Editing a nanobody against an XRE-family transcriptional regulator

The target was a helix-turn-helix XRE-family transcriptional regulator from Termititenax aidoneus.

Target sequence: MSKEFTSADLKLLLSEKLSLLRQNSGETIEAAADSLDMAVSEYFRFLKGHRLPHLLTLLRINQKYGVNMDWWFSSLNELPGNPTVLKQHSFERQILCELKKVPPDLQKALLNMLKAFNKNLPTKWV

Starting nanobody, numbered sequentially along the chain: QVQLVESGGGLVQAEGSLRLSCLVSGDFFLLSTLGWYRQAPGKQREFVARIEGLWKEDYADSVRGRFTISKDNSKKTLYLQMGSLQPEDTAVYYCRLEFLGTYWGQGTQVTVSS

Modelled complex:
Amino acid sequence: MSKEFTSADLKLLLSEKLSLLRQNSGETIEAAADSLDMAVSEYFRFLKGHRLPHLLTLLRINQKYGVNMDWWFSSLNELPGNPTVLKQHSFERQILCELKKVPPDLQKALLNMLKAFNKNLPTKWV
Amino acid sequence: QVQLVESGGGLVQAEGSLRLSCLVSGDFFLLSTLGWYRQAPGKQREFVARIEGLWKEDYADSVRGRFTISKDNSKKTLYLQMGSLQPEDTAVYYCRLEFLGTYWGQGTQVTVSS
């Protein structure tokens, strides 16, 4: 079995996450679509994993249900309203807070160093 | 709602190989923790292997290096590749799904003859 993350895997991941949000809210498919200003047919395609939502679509869903972008791609064991760890987001925020303490010239140098490091990483999913 | 159907069990000679499959019907295959457990006659059900999320695999010490768990998200199927089988591996093997609750399959018999 390939361990590479595919477009089909992504569609399934997002569809399952969307299904979880709707089930937790208790909404019908029609009500959920209406509250997102979305055609029912379009919502259904996302729900069944037949179409990949655009980033703007995910942001609208985020605003409605109070989840963030990290939630969609984080641990598959996470559930809405039951975050495993604010410390995972806190770790990234701690890095940002420390970066804000550093003068802008040094921030730019650190960014360039990170970009160089990332260019040498494999492009495969982990 | 969630149903698990195991297949691929049977009789095999020692040192042989067998591949078990578990077809999952229902939602949340990818988000669930999926695993294999086994129960020999007269013993309690024991953990064999599980897969959490996309890639986190965990194995019982007794099967590590001999068994490989995997899944096919498009087919909603969990697999257990069993190699170097020994008579002690004889048991009914159960598929388990954990997501907002626990679901079990009916089990499939694996018998390893000496």

All structures and binding outcomes described here were computed predictions, not laboratory measurements.

The first variant, G53→R in the nanobody's CDR2, was predicted to bind worse than the starting design. The glycine had made no steady contact with the target, and with arginine in its place the nanobody could not be positioned reliably. No new contacts were therefore available to explain the result, and the starting design remained the current lead.

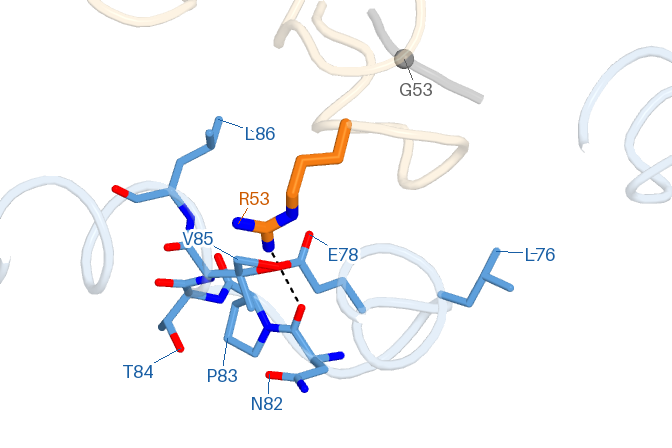
G53→R is shown with target residues including L76, E78 and N82, with the old side chain in gray, the new one in orange and the target's residues in blue. Here and below, any dashes link polar atoms that lie close in one sampled model; the discussion ignores those that don't recur across predictions.

In CDR1, L30→W was predicted to weaken binding. The leucine had rested against the target's helical residues L12 and L13 while its backbone formed a hydrogen bond with target E16. The variant had no dependable binding geometry, perhaps because tryptophan was too bulky for a position so close to the helix.

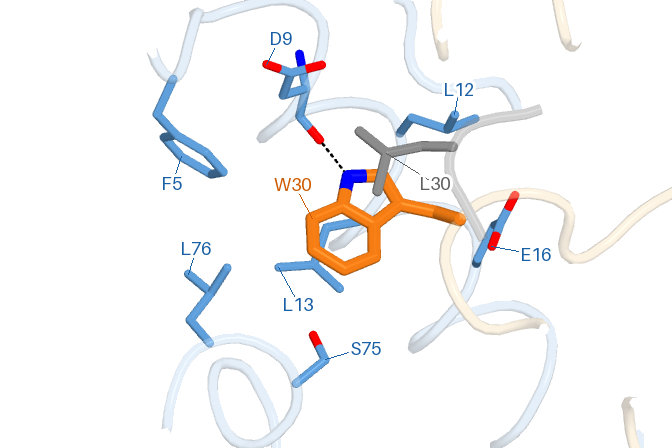
L30→W is shown with target residues including L12, L13 and E16.

With W55→R in CDR2, the modelled interaction got weaker. The tryptophan had lain against K3, in a loop near the target's N-terminus, and formed a hydrogen bond with its backbone. The arginine variant's placement was uncertain, so the starting design may have depended on that attachment.

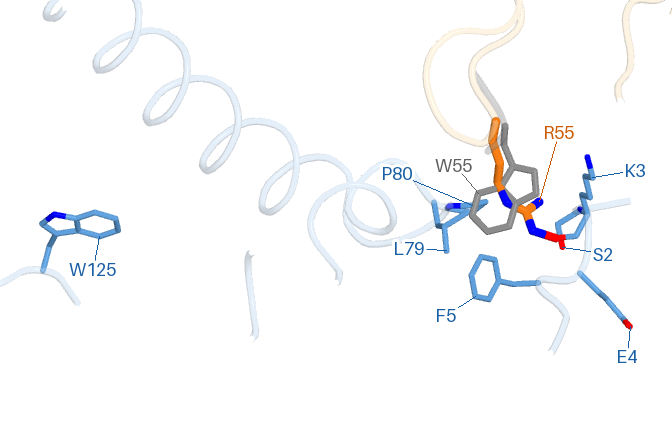
W55→R is shown with target residues including K3, E4 and F5.

The CDR1 edit L31→E gave a poorer predicted binder. The leucine had touched target E16 and made a backbone hydrogen bond to it. No trustworthy arrangement emerged for the variant, plausibly because the new glutamate brought a negative charge next to that of E16.

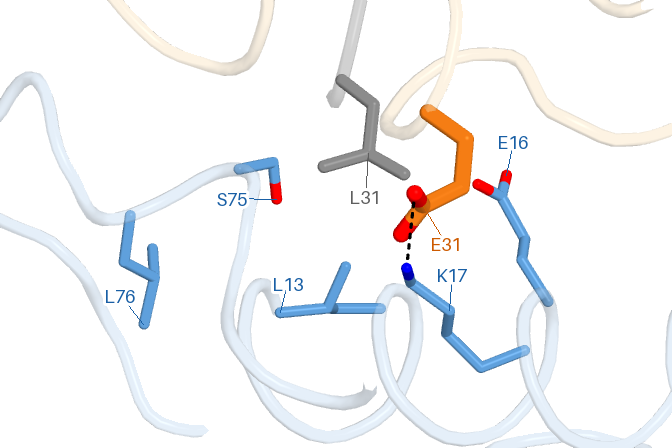
L31→E is shown with target residues including L13, E16 and K17.

The variant L30→V + F99→G was predicted to bind more tightly and became the current lead. Valine kept the contacts with target L12 and L13 and the backbone hydrogen bond to E16, and it also nestled against E16. In CDR3, F99 had only grazed target L20, and the glycine only grazed target L76. The nanobody shifted, and its F28 lost contact with target S19. Smaller side chains may have allowed a better seating, but this variant alone could not divide the credit between the edits.

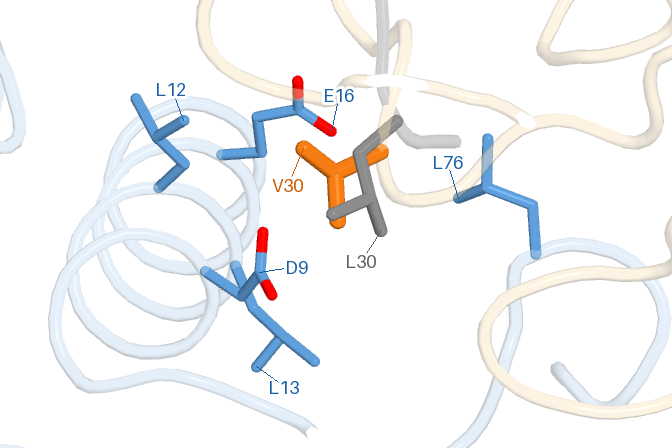
L30→V is shown with target residues including L12, L13 and E16.

Made on this new lead, L31→W was predicted to bind far worse. The leucine now lay against target E16, K17 and L76 and still made its backbone hydrogen bond to E16. With tryptophan, the complex could not be modelled with confidence. The large ring probably did not fit between the target's helix and the loop carrying L76.

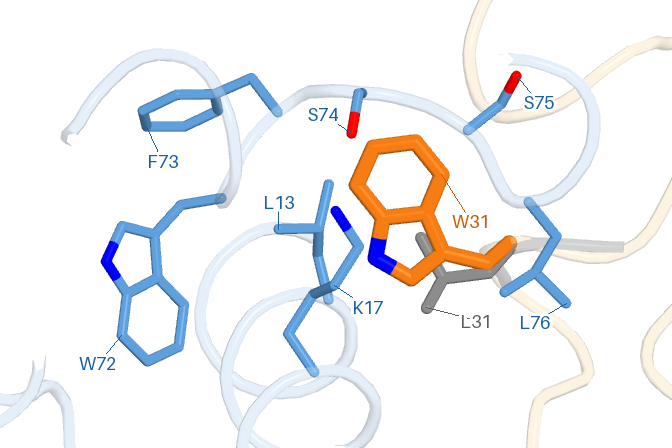
L31→W, laid onto the earlier design's pose, is shown with target residues including L13, K17 and L76.

The CDR1 edit F28→Y left predicted binding about the same. Phenylalanine had touched target E16, L20 and Q23. Tyrosine kept the first two contacts and formed a hydrogen bond with Q23, while the nanobody shifted and its W55 reached target F73. An added hydrogen bond need not pay, since polar groups give up bonds with water to form it. The current lead kept F28.

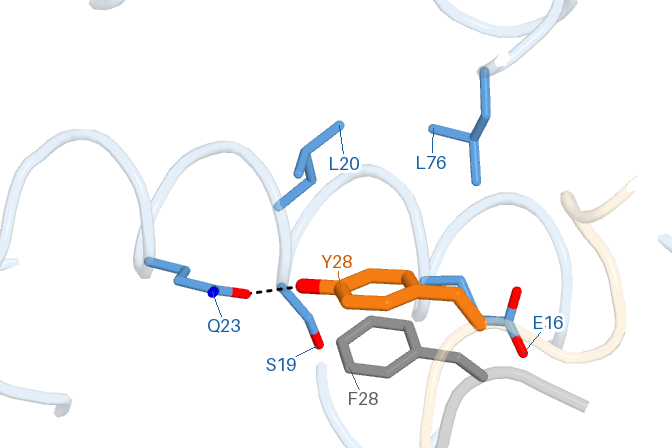
F28→Y is shown with target residues including E16, L20 and Q23.

After V30→L, the modelled interaction got much weaker. Valine had fitted against target L12, L13 and E16, whereas the leucine variant found no reliable position. Because the nanobody's G99 was still present, this reversal showed that the glycine was not enough for the earlier gain. The current lead appeared to need the shorter side chain at position 30.

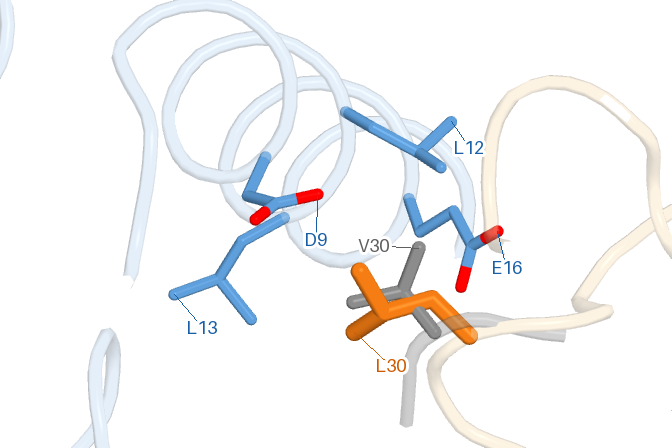
V30→L is shown with target residues D9, L12, L13 and E16.

On the current lead, G53→R was predicted to strengthen binding, and it was carried forward. The glycine had merely brushed target S75. Arginine lay along target S74 and S75 and formed hydrogen bonds with the backbone of F73 and S74, a good use of a side chain rich in hydrogen-bond donors. The nanobody's F28 and L100 also gained contact with target L76. The same edit had fared worse in the starting design, so the shift that accompanied V30 and G99 may have brought this backbone within reach.

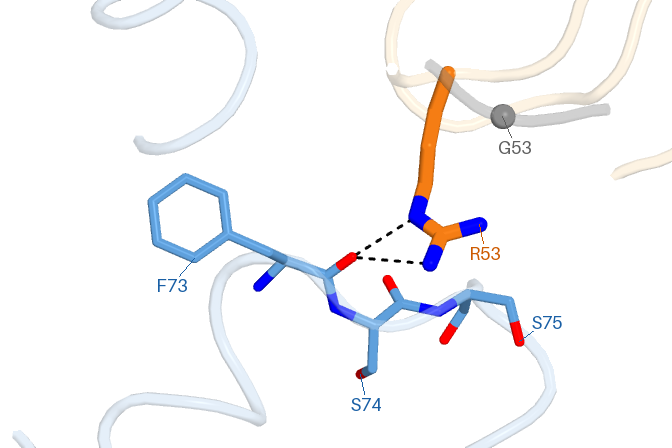
G53→R is shown with target residues F73, S74 and S75.

With R53 in place, F28→Y again made no appreciable difference to predicted binding. Both rings sat against target E16, L20 and L76, and tyrosine added its hydrogen bond to Q23. The shared ring seemed to matter more than the hydroxyl, and F28 stayed.

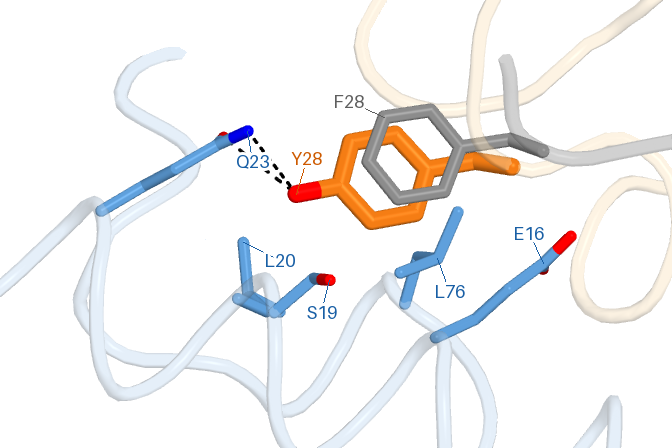
F28→Y is shown with target residues including L20, Q23 and L76.

The variant S32→Y + R53→G was predicted to bind more weakly. In CDR1, S32 had made only a glancing contact with target L76, and tyrosine made no lasting one. Glycine gave up all of the arginine's contacts with target F73, S74 and S75. The nanobody moved, separating its F28 from target L76 and its L31 from target L13 and K17. Losing the arginine was a likely cause, although the tyrosine's effect was not isolated.

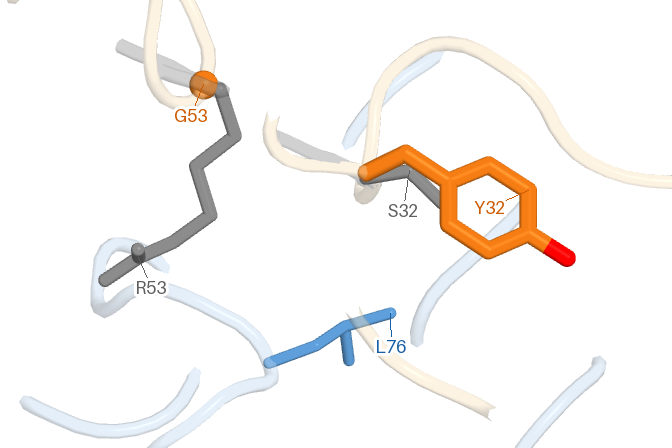
S32→Y + R53→G is shown near target L76, with the old binder laid onto the new pose.

V30→L, now in the presence of R53, produced a far poorer predicted binder. Valine's close fit against target L12, L13 and E16 again gave way to an uncertain placement. The arginine's extra contacts evidently could not make up for the longer side chain at position 30.

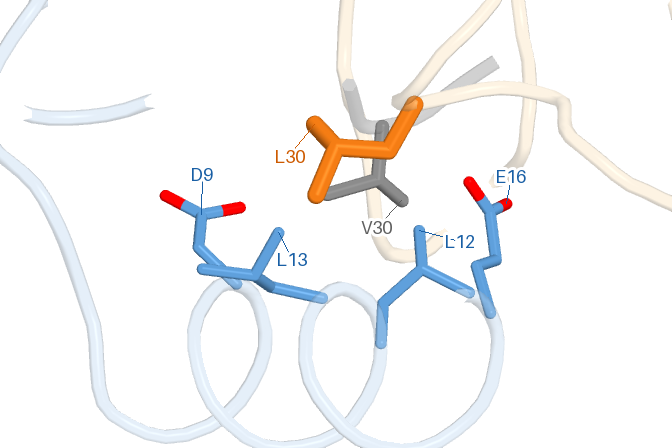
V30→L is shown with target residues D9, L12, L13 and E16.

Combining F28→Y + G99→D was predicted to weaken binding. Tyrosine kept the ring contacts and made its usual hydrogen bond to target Q23. Aspartate pressed against target L76, which glycine had scarcely reached. Since F28→Y alone had been neutral on this same lead, the aspartate was the likelier cause. It may have been costly to put a charge beside leucine, or to lose glycine's backbone freedom.

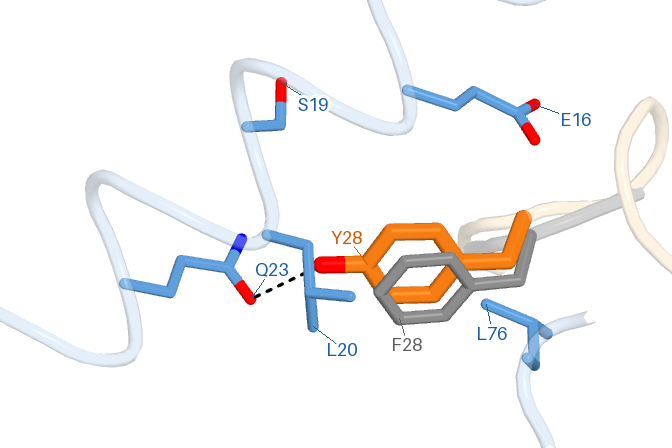
F28→Y is shown with target residues including L20, Q23 and L76, with the old binder laid onto the new pose.

When W55→R was made on the current lead, the modelled interaction got stronger, and the edit was kept. By this stage the tryptophan leaned on target K3 and F5 but lacked its original hydrogen bond to the K3 backbone. Arginine traded those contacts for a salt bridge with target D9. This edit had weakened predicted binding in the starting design, so the intervening changes had probably made the tryptophan more dispensable or D9 easier to reach.

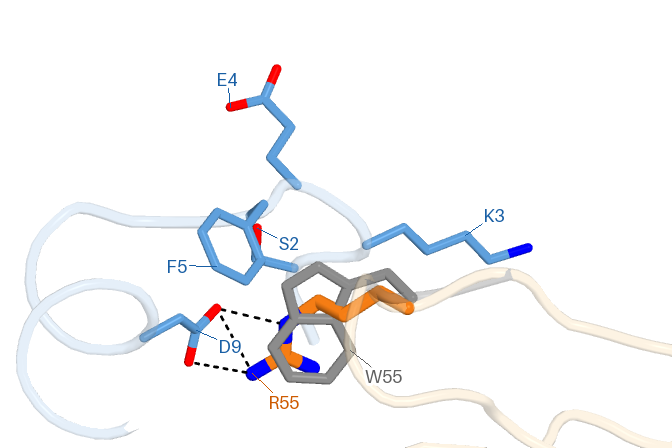
W55→R is shown with target residues including K3, F5 and D9, with the old binder laid onto the new pose.

The R53→S variant was predicted to bind worse. Arginine had formed a hydrogen bond with the backbone of target F73 and rested along S74 and S75. Serine only skimmed target F5, and the nanobody's F28 lost contact with target L76. Although polar, serine was apparently too short to span the gap, and R53 was retained.

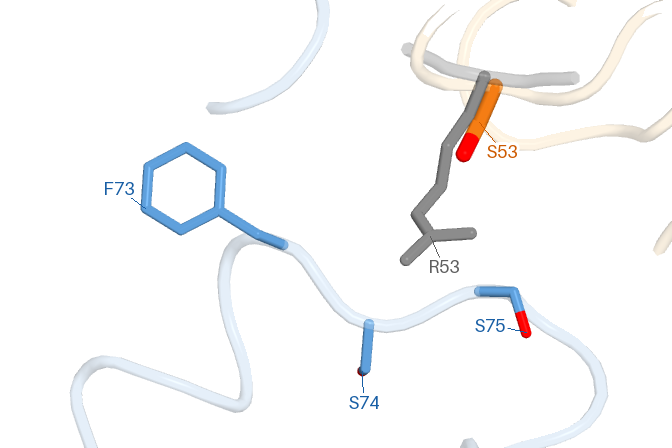
R53→S is shown with target residues F73, S74 and S75.

L31→S gave a better predicted binder, which became the current lead. Leucine had touched target L13, E16, K17 and L76. Serine kept the L76 contact and the backbone hydrogen bond to E16, and it exchanged the rest for a side-chain hydrogen bond to E16. A small, neutral donor seemed to suit this acidic neighbour, consistent with the poorer predictions for charged glutamate and bulky tryptophan at the same position.

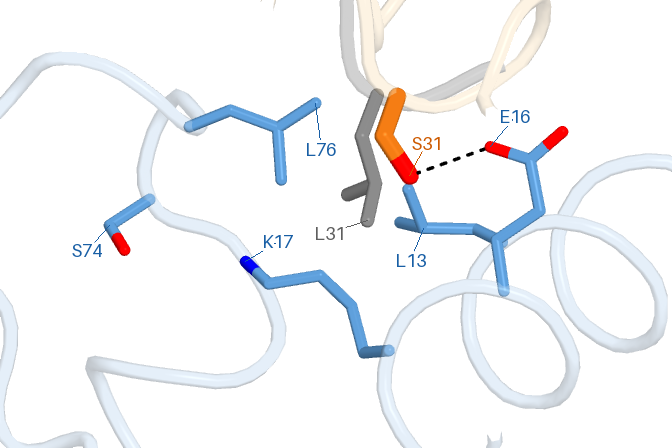
L31→S is shown with target residues including E16, K17 and L76.

With G99→T in CDR3, the nanobody was predicted to bind more weakly, so the edit was dropped. Both residues made only marginal contact with target L76 and N77, and the nanobody's R53 even gained packing against target F73. The contacts did not explain the loss. Taken with the aspartate result, it hinted that the loop benefited from glycine's small size or flexibility.

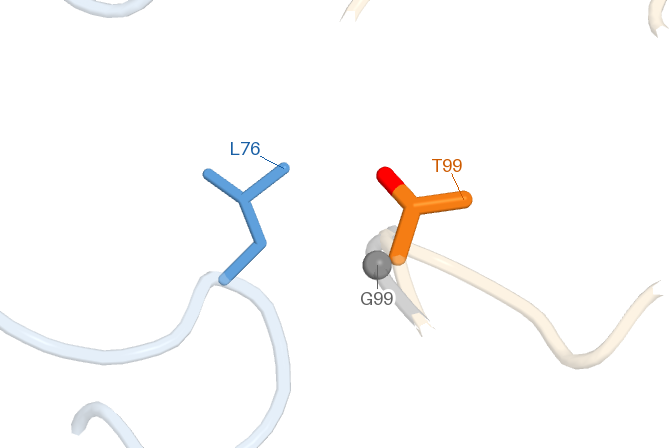
G99→T is shown with target L76, with the old binder laid onto the new pose.

The best design overall carried L30→V + L31→S + G53→R + W55→R + F99→G. It was predicted to bind far better than the starting nanobody, and its interface was modelled with confidence.

Final nanobody: QVQLVESGGGLVQAEGSLRLSCLVSGDFFVSSTLGWYRQAPGKQREFVARIERLRKEDYADSVRGRFTISKDNSKKTLYLQMGSLQPEDTAVYYCRLEGLGTYWGQGTQVTVSS

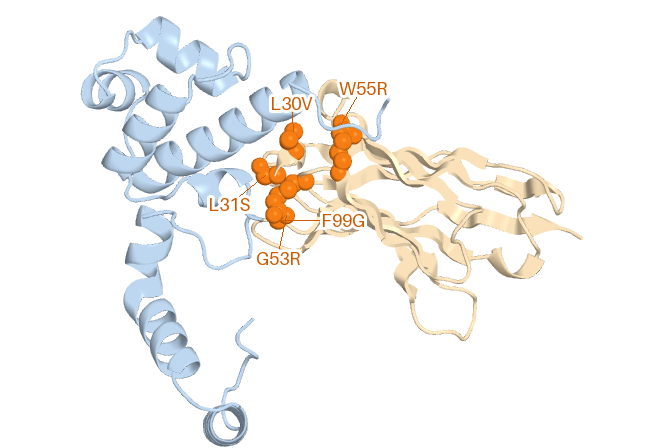
The whole final complex is shown with the target in pale blue, the binder in pale orange and the side chains that differ from the start as orange spheres.

Against this target, the predictions favored a CDR1 fitted closely to the helix bearing L12, L13 and E16. Target E16 took backbone hydrogen bonds from the nanobody's F29, V30 and S31. Position 30 did best with compact, hydrophobic valine and position 31 with serine, a small hydrogen-bond donor. At position 28, phenylalanine and tyrosine served about equally well against target E16, L20 and L76.

In CDR2, the predictions favored long, positively charged side chains once V30 and G99 were present, with R53 reaching the backbone of target F73 and S74, and R55 pairing with target D9. Several unedited nanobody residues completed the modelled interface. L54 lay against target F5 and F73, E57 formed a salt bridge with target K3, framework N73 made a hydrogen bond to target D9, and L100 met target L76.

The predictions disfavored side chains larger than valine at nanobody position 30, bulk or negative charge at 31, short residues at 53 in the improved designs, and aspartate or threonine in place of G99. They also argued against discarding an edit after a single setting, since both CDR2 arginines improved predicted binding only after other parts of the nanobody had changed.